The target was a type III secretion system chaperone from Mailhella. The site lay mainly on its β-strands and neighbouring loops, a surface mixing hydrophobic side chains, polar groups and exposed backbone. The binder was a nanobody, with three variable loops (CDR1 to CDR3) on a supporting framework. All structures and effects described here were computed with a structural model, so they are plausible predictions that no experiment has checked.

Target sequence: MSQYVPYLEALNRETGLDIQLSASGGAQLMLEGRGMLLQWLEAQAMFIVYIELGTLSGWRDEEVLRQLLSANFLLLQTEGGALSYHPAANMVGMNYAISVYGLTAEDFVRRLDAVILLAEQWQERLRRMEAEQEKLAVRAVEGGEETPSDADPYVSMQMLRI

Starting nanobody: QVQLQESGGGLVQAGGSLRLSCTTSGFTLDNYTLSWFRQAPGEEREFVGRIWWKIGDTRYADSVKGRFTISRDNAKNTFYLQMNSLKTEDTAVYYCAALNFYGADIYWGQGTQVTVSS

Backbone model:
């Protein structure tokens, strides 16, 4: 019997779903209106949970990516998850590994709920980052409807339109 | 060999509608995200929307949400982009793409031109 079976059975029991892994170990599922990917890694005896957070807007993307990488430091703000960016899909996502070693099936379900909540917080945080960068970029292009700060040479350079 | 082919592009008046098709071949779709992207002249490629094939879950860029809809036909290995209430800023080359869940590989179609005139 494969090691993942008790964990999927518990998840199906708690959600009322009938989740089955594909031949490659993956499942696409919908929990509370949210699409998720669940991937079993047989050799490592772990699940990878993937949740899309959102696309980059194009407004100061380098600054958004810098903030996301900073949040990955020691994985503390992500509670062990990894923020990621797929450039070909322009998609920011979160990957979270759950080892089944030493983990009960009940705790697996609880851990998955915690990952969902964390992803919701990060979706909102990304949305706020994007809105702030759009606001800054629009003001710089329009010639500054605000007075630029004397202490911010980066803002001055953005207005040069080279 | 994995192949994607778009069709259905053309010229349309603002406020009109158009449906694009993407036919896939050479792979099973269970482990793929199927996506639409677009690229206007002088701009970077922009995500439009995606469908996770097995469960039909869709997600859209904010700029097209409520106007564009992605659907699929399992029997034909084809997915569609229905574009309604078109605006001149929707003018672009539209690409379908397949993204593998397990790797960094992305497979692109050749693109189809959509031109929205005022």
């Amino acid at each position: 019997m494969s090691q993942y079976v008790p964990y999927l059975e518990a998840l199906n029991r708690e959600t009322g779903l009938d989740i089955q892994l594909s031949a490659s170990g993956g499942a696409q599922l919908m929990l509370e209106g949210r699409g998720m990917l669940l991937q079993w890694l047989e050799a490592q005896a772990m699940f990878i949970v993937y949740i899309e957070l959102g696309t980059l807007s194009g407004w100061r993307d380098e600054e958004v990516l810098r903030q996301l990488l900073s949040a990955n430091f020691l994985l503390l703000q992500t509670e062990g998850g990894a923020l990621s960016y797929h450039p070909a899909a322009n998609m920011v996502g979160m990957n979270y590994a759950i080892s089944v070693y030493g983990l009960t099936a009940e705790d697996f379900v609880r851990r998955l709920d915690a990952v969902i909540l964390l992803a919701e917080q990060w979706q909102e945080r990304l949305r706020r980052m994007e809105a702030e960068q759009e606001k800054l970029a629009v003001r710089a292009v329009e010639g500054g409807e605000e007075t630029p700060s004397d202490a911010d040479p980066y803002v001055s350079m953005q207005m040069l339109r080279i | 060999q994995v192949q994607l082919q778009e069709s259905g592009g053309g010229l349309v008046q603002a406020g009109g509608s158009l449906r694009l098709s993407c036919t896939t071949s050479g792979f099973t779709l269970d482990n793929y995200t199927l996506s639409w992207f677009r690229q206007a002249p002088g701009e970077e490629r922009e995500f439009v929307g995606r469908i996770w094939w097995k469960i039909g879950d869709t997600r859209y860029a904010d700029s097209v949400k409520g106007r564009f809809t992605i659907s699929r036909d399992n029997a034909k290995n084809t997915f569609y982009l229905q574009m309604n209430s078109l605006k001149t800023e929707d003018t672009a080359v539209y690409y379908c793409a397949a993204l593998n869940f397990y790797g960094a590989d992305i497979y692109w179609g050749q693109g189809t031109q959509v031109t929205v005139s005022s």

Residues are numbered sequentially along each chain, without an antibody numbering scheme. Each candidate carried substitutions in the parent sequence, meaning the best nanobody up to that point.

The first candidate, N31D in CDR1, was predicted to stabilize the complex. The binder's Asn31 had only grazed target Ser22 and Ser24, whereas aspartate formed a hydrogen bond with Ser24. A carboxylate is a good acceptor for a serine hydroxyl, which may explain the gain. N31D entered the parent sequence.

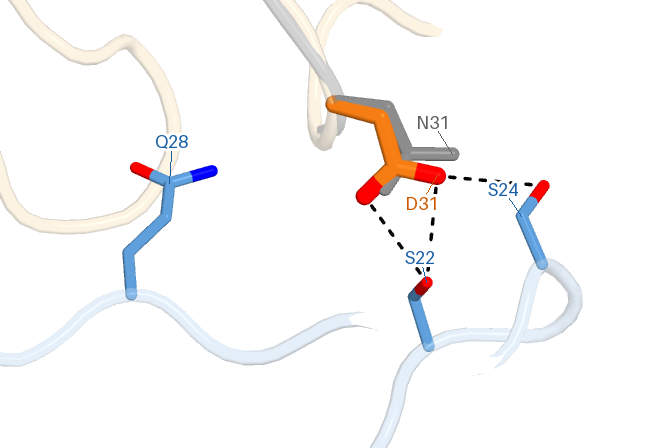
N31D near target Ser22, Ser24 and Gln28, with the old side chain in gray, the new one in orange and target residues in blue. These views use one predicted model apiece and draw its polar contacts as dashes; only those that persist from model to model count as bonds in the text.

Pairing L99I with I106L in CDR3 was predicted to destabilize the complex. Binder Leu99 had rested against target His86, Pro87 and Ala88, and binder Ile106 against Pro87. The candidate could not be placed reliably, so its contacts were unknown. Both substitutions only moved a branch point, suggesting that shape mattered at one or both positions.

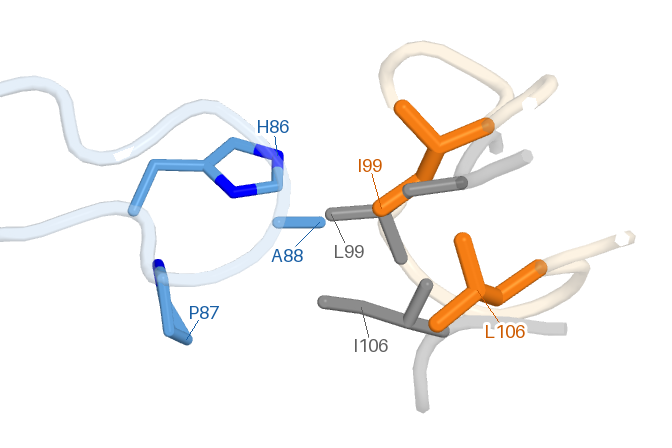
L99I and I106L beside target His86, Pro87 and Ala88.

T33V in CDR1, together with I106D, was predicted to stabilize the complex greatly. Binder Thr33 had hydrogen-bonded to target His86 and touched Ala88. Valine, similar in size but nonpolar, instead met the target's hydrophobic Ala89 and Met91. Meanwhile, binder residue 106 moved from target Pro87 to His86 and Ala88, perhaps giving the histidine a new polar neighbour. Neither substitution was tested alone, and both were carried forward.

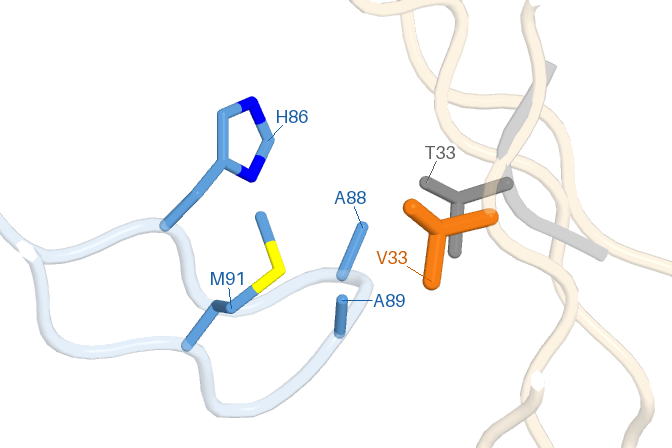
T33V with target His86, Ala88, Ala89 and Met91.

A candidate combining R50N and K54Q in CDR2 was predicted to destabilize the complex. Binder Arg50 had formed a salt bridge with target Glu52, while the shorter, neutral asparagine found no lasting partner. Binder Gln54 added hydrogen bonds to the backbone of target Gly26 and Gln28, but the nanobody shifted and its Val33 left target Ala89 and Met91. Losing the charge pair was a plausible cause, though it was not isolated.

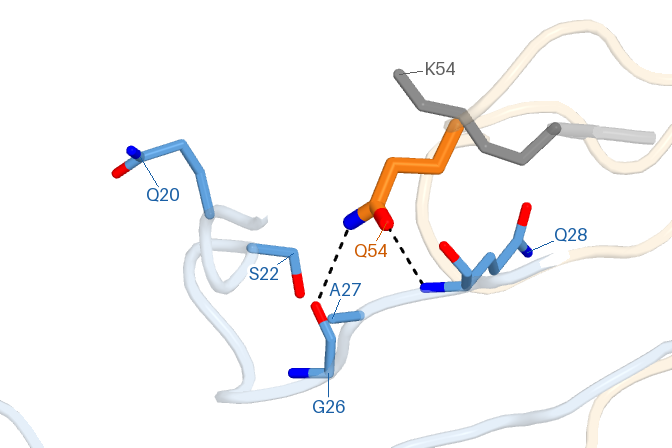
K54Q among target Gln20, Ser22, Gly26, Ala27 and Gln28.

With I55L in CDR2, the prediction was a more stable complex. Leucine lay against the same target residues as isoleucine: Gln28, Leu29 and Met30. Nearby, binder Asp31 and Trp52 gained hydrogen bonds to target Gln28, and binder Arg59 exchanged its salt bridge with target Glu52 for a bond to the Gly33 backbone. The different branching may have let the loop settle more comfortably. Leu55 joined the parent sequence.

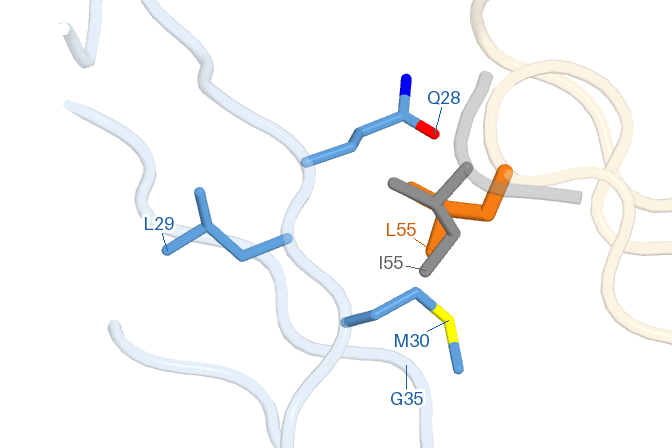
I55L against target Gln28, Leu29, Met30 and Gly35.

S35D in CDR1 was predicted to destabilize the complex severely. The binder's small Ser35 had hydrogen-bonded to the backbone of target Ala88. Aspartate held no consistent contact, and the nanobody changed position. Unlike a hydroxyl, a carboxylate cannot donate a hydrogen bond, and its charge is costly to shield from water, so it probably suited this spot poorly.

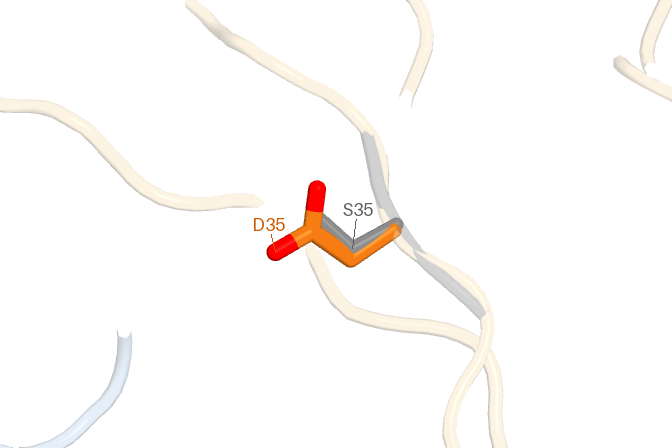
S35D, with the old binder superimposed on the new pose.

Y102R in CDR3 also gave a large predicted destabilization. Binder Tyr102 had covered target Ser24, Leu37 and Gln39 and hydrogen-bonded to the glutamine, while arginine retained only Ser24. Lost contacts need not be the whole explanation in such a case, because placing a positive charge near the hydrophobic Leu37 may itself have been costly.

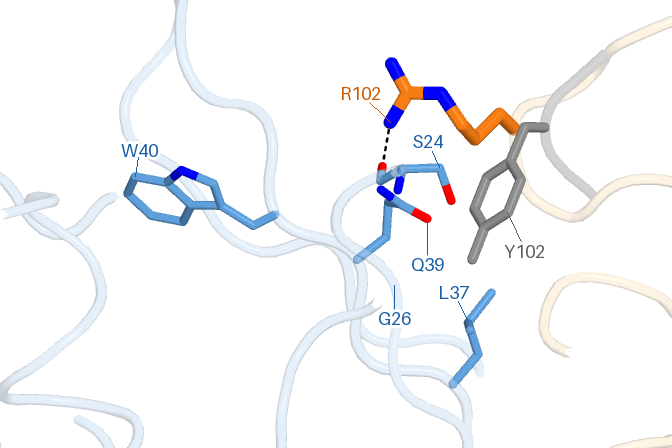
Y102R near target Ser24, Gly26, Leu37, Gln39 and Trp40.

The complex was predicted to be far less stable with D106Y. The binder's aspartate had lain against target His86 and Ala88, whereas tyrosine met Pro87 and Ala88. Binder Trp108 also lost its contact with Ala88. Like the earlier isoleucine, tyrosine touched the proline instead of the histidine, hinting that a small, acidic side chain fitted better here.

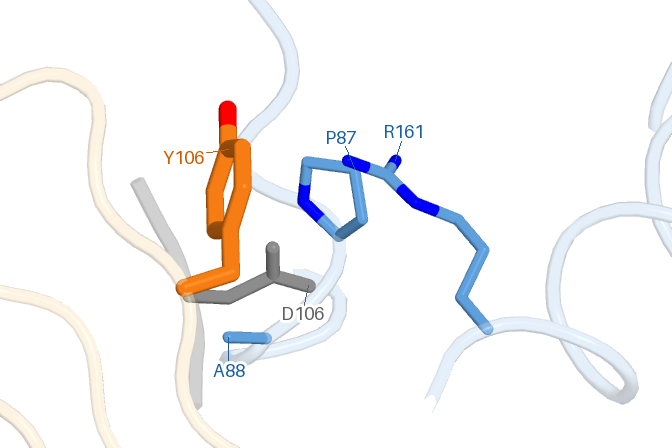
D106Y with target Pro87, Ala88 and Arg161, the old binder overlaid on the new pose.

Together, S35T and the CDR2 substitution D57S were predicted to destabilize the complex strongly. Threonine kept a hydroxyl but lost the bond to the target's Ala88 backbone, possibly because its extra methyl group got in the way. Serine at binder position 57 removed a negative charge near target Glu52, yet scarcely reached Met30, which aspartate had contacted. The nanobody shifted, and any relief of repulsion was apparently outweighed.

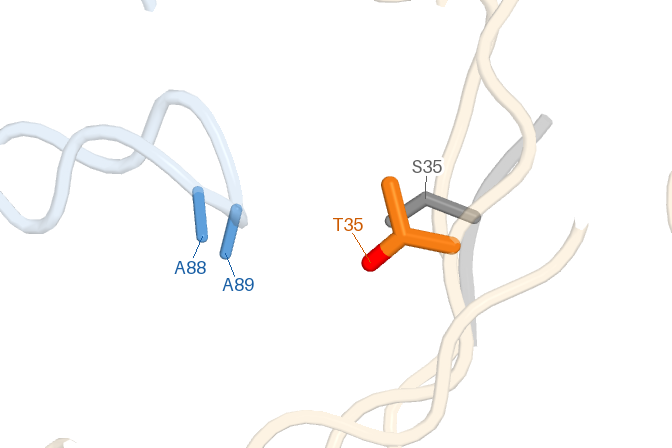
S35T beside target Ala88 and Ala89.

Combining W52N in CDR2 with A104L in CDR3 was predicted to be highly destabilizing. Binder Trp52 had spread across target Gly35, Met36, Tyr50 and Met91 and bonded to Gln28, while the backbone of binder Ala104 had bonded to target His86. No dependable arrangement emerged for this candidate. Asparagine could hardly replace so broad a ring, though the bulkier leucine may also have interfered.

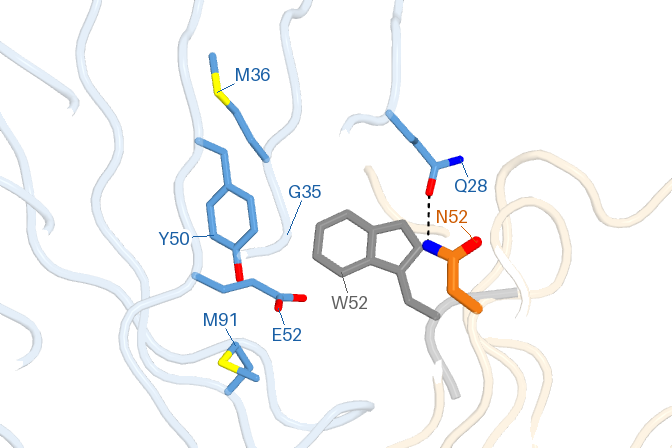
W52N amid target Gln28, Gly35, Met36, Tyr50, Glu52 and Met91.

D57Y with D106R was likewise predicted to destabilize the complex greatly. The binder's Asp57 had touched target Met30, and its Asp106 had touched target His86 and Ala88. Both replacements were much larger, and one reversed the charge. Either might have disrupted the fit, but the modelled placement was too uncertain to show how.

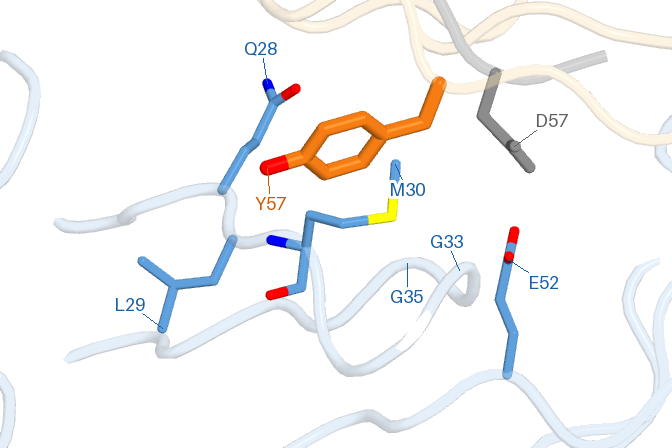
D57Y near target Gln28, Leu29, Met30, Gly33, Gly35 and Glu52.

For S35I plus Y102F, the prediction was a much less stable complex. Isoleucine touched target Ala89 but could not reproduce serine's hydrogen bond to Ala88. Phenylalanine stayed against target Leu37 and Gln39, though without a hydroxyl it lost the bond to Gln39. The nanobody moved, as it had in the earlier candidates that replaced Ser35, casting suspicion on that position.

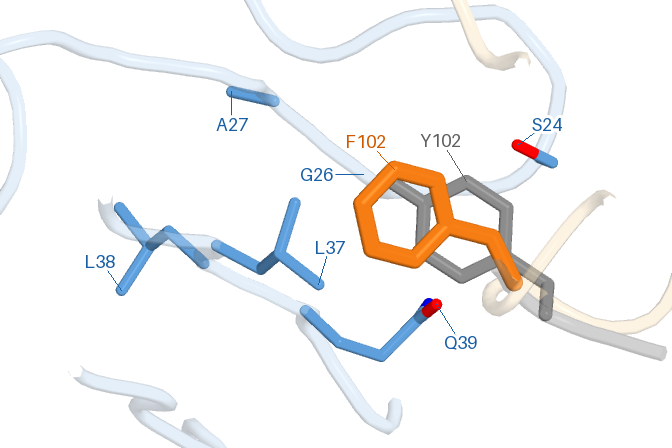
Y102F with target Ser24, Gly26, Ala27, Leu37, Leu38 and Gln39.

The candidate carrying S35G and K54N was predicted to destabilize the complex sharply. Glycine, lacking a side chain, lost the link to target Ala88. Binder Asn54 made a backbone hydrogen bond to target Gln28, against which lysine had leaned. The two effects could not be separated, but the result suggested that smallness alone was insufficient at binder position 35.

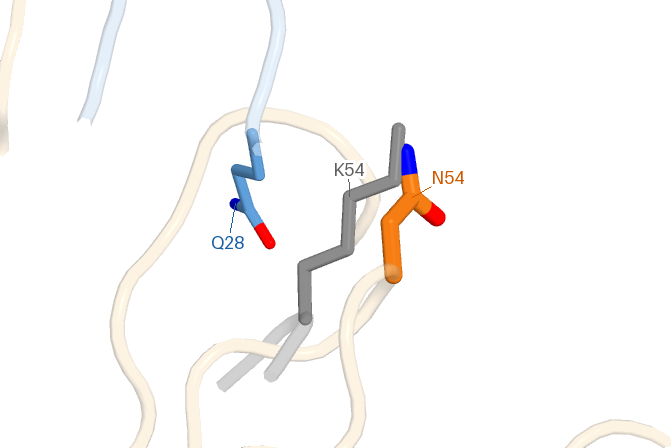
K54N beside target Gln28.

D30P in CDR1 brought a large predicted loss of stability. Proline preserved the backbone hydrogen bond that binder Asp30 had made to target Gln28, so the direct contact did not explain the result. Its ring restricts the backbone and may have strained the loop, in which binder Val33 lost touch with target Ala89.

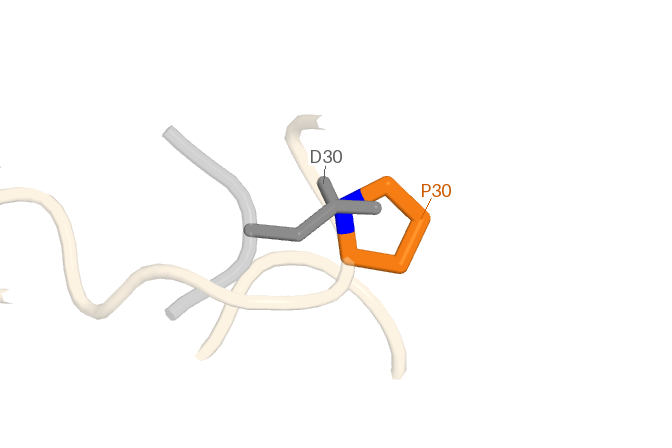
The D30P substitution in close-up.

At the neighbouring position, D31F was predicted to destabilize the complex substantially. In the parent sequence, Asp31 had hydrogen-bonded to target Gln28. Phenylalanine could do so only through its backbone, and binder Asp30 lost its own bond to that residue. A large nonpolar ring was probably a poor match for the target's polar Ser24 and Gln28.

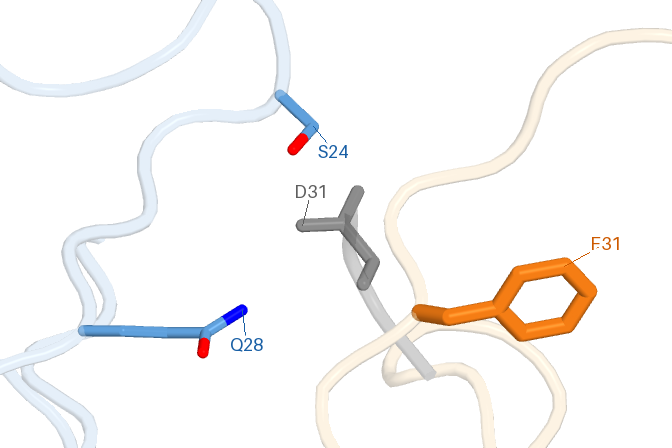
D31F near target Ser24 and Gln28.

R59S in CDR2 was predicted to leave the complex far less stable. The binder's long arginine had reached the backbone of target Gly33, whereas serine only brushed target Thr55. Removing a positive charge near both binder Asp57 and target Glu52 may also have left their repulsion less well balanced.

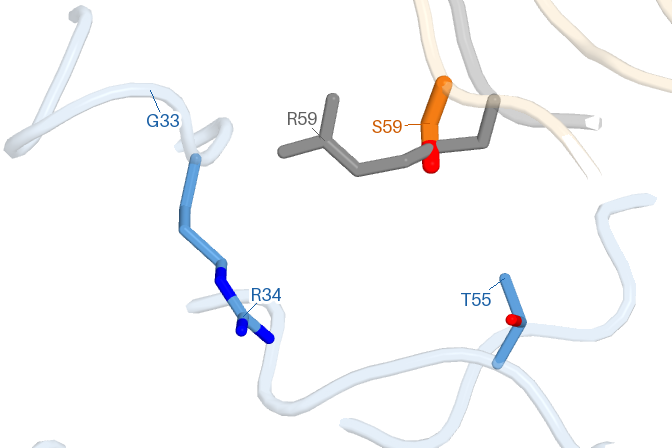
R59S with target Gly33, Arg34 and Thr55.

F101L and Y102I, made together in CDR3, were predicted to stabilize the complex. Binder Phe101 had pressed against target Leu37, while leucine only skimmed Gln28, Leu37 and Met91. Binder Ile102 kept target Ser24 but gave up Leu37 and Gln39. These thinner contacts did not explain the gain, although smaller side chains may have helped the framework settle, since its Phe37 gained target Ala89 and Asn90. The bonds from binder Asp31 and Trp52 to target Gln28 disappeared, as in many poorer candidates, so they seemed dispensable. Both substitutions were kept.

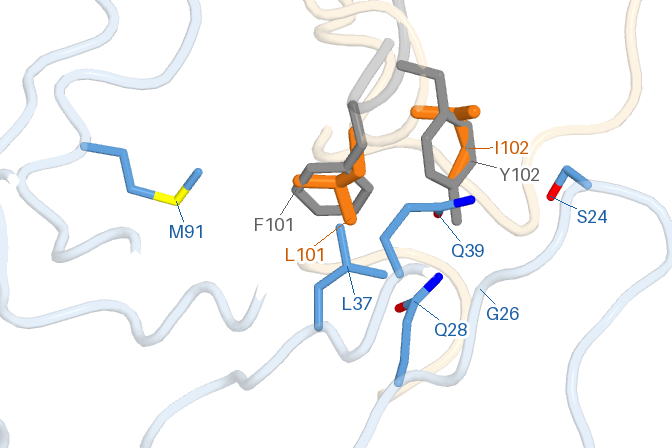
F101L and Y102I among target Ser24, Gly26, Gln28, Leu37, Gln39 and Met91.

On this new parent sequence, L55R was predicted to destabilize the complex greatly. Arginine still lay against target Gln28 and Leu29 but lost Met30, and binder Phe37 and Phe47 lost contacts elsewhere. Both isoleucine and leucine had been able to reach that methionine, which suggested a preference for a compact hydrophobic partner.

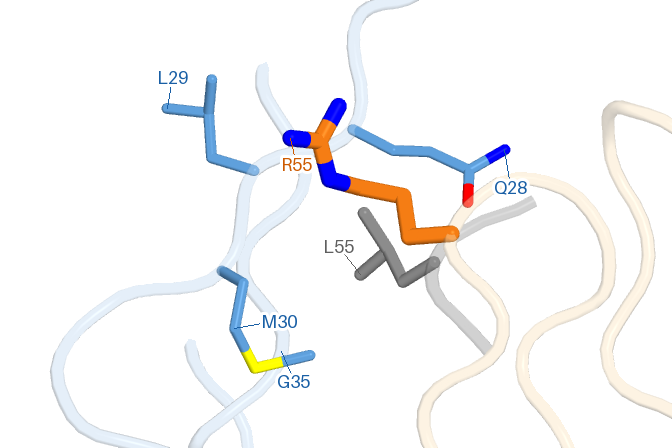
L55R beside target Gln28, Leu29, Met30 and Gly35.

The best design overall therefore carried N31D, T33V, I55L, F101L, Y102I and I106D, and was predicted to form a far more stable complex than the starting nanobody.

Its sequence: QVQLQESGGGLVQAGGSLRLSCTTSGFTLDDYVLSWFRQAPGEEREFVGRIWWKLGDTRYADSVKGRFTISRDNAKNTFYLQMNSLKTEDTAVYYCAALNLIGADDYWGQGTQVTVSS

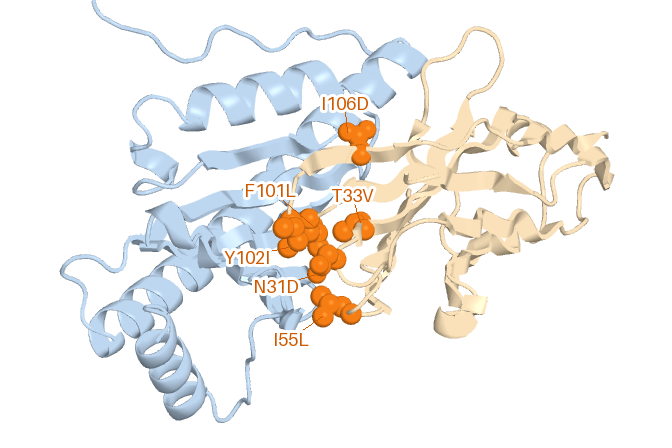
The whole final complex, with the target in pale blue, the binder in pale orange and side chains that differ from the start as orange spheres.

Against the target's strands, the predictions favored a CDR2 with a hydrophobic centre and long, basic side chains nearby. Binder Trp52 covered the patch around target Met36, Tyr50 and Met91, and binder Leu55 lay along target Gln28 to Met30. The binder's Arg50 paired with target Glu52, and its Arg59 reached the target's Gly33 backbone.

Along the target stretch from His86 to Met91, they favored a close fit: serine at binder position 35 to bond with the backbone, valine at 33 together with aspartate at 106, and retention of Leu99 and Ala104. The framework's Phe37, Phe47 and Trp108 supplied aromatic contacts there. Near target Ser24, aspartate was preferred at binder position 31, and an aliphatic pair at 101 and 102 outperformed the aromatic one.

The predictions argued against arginine at binder positions 55 and 102, proline at 30, aromatic rings at 31 and 106, and aspartate at 35. Other replacements of Ser35 and the shortening of Arg50 or Trp52 also looked unfavorable, though that evidence came only from paired substitutions.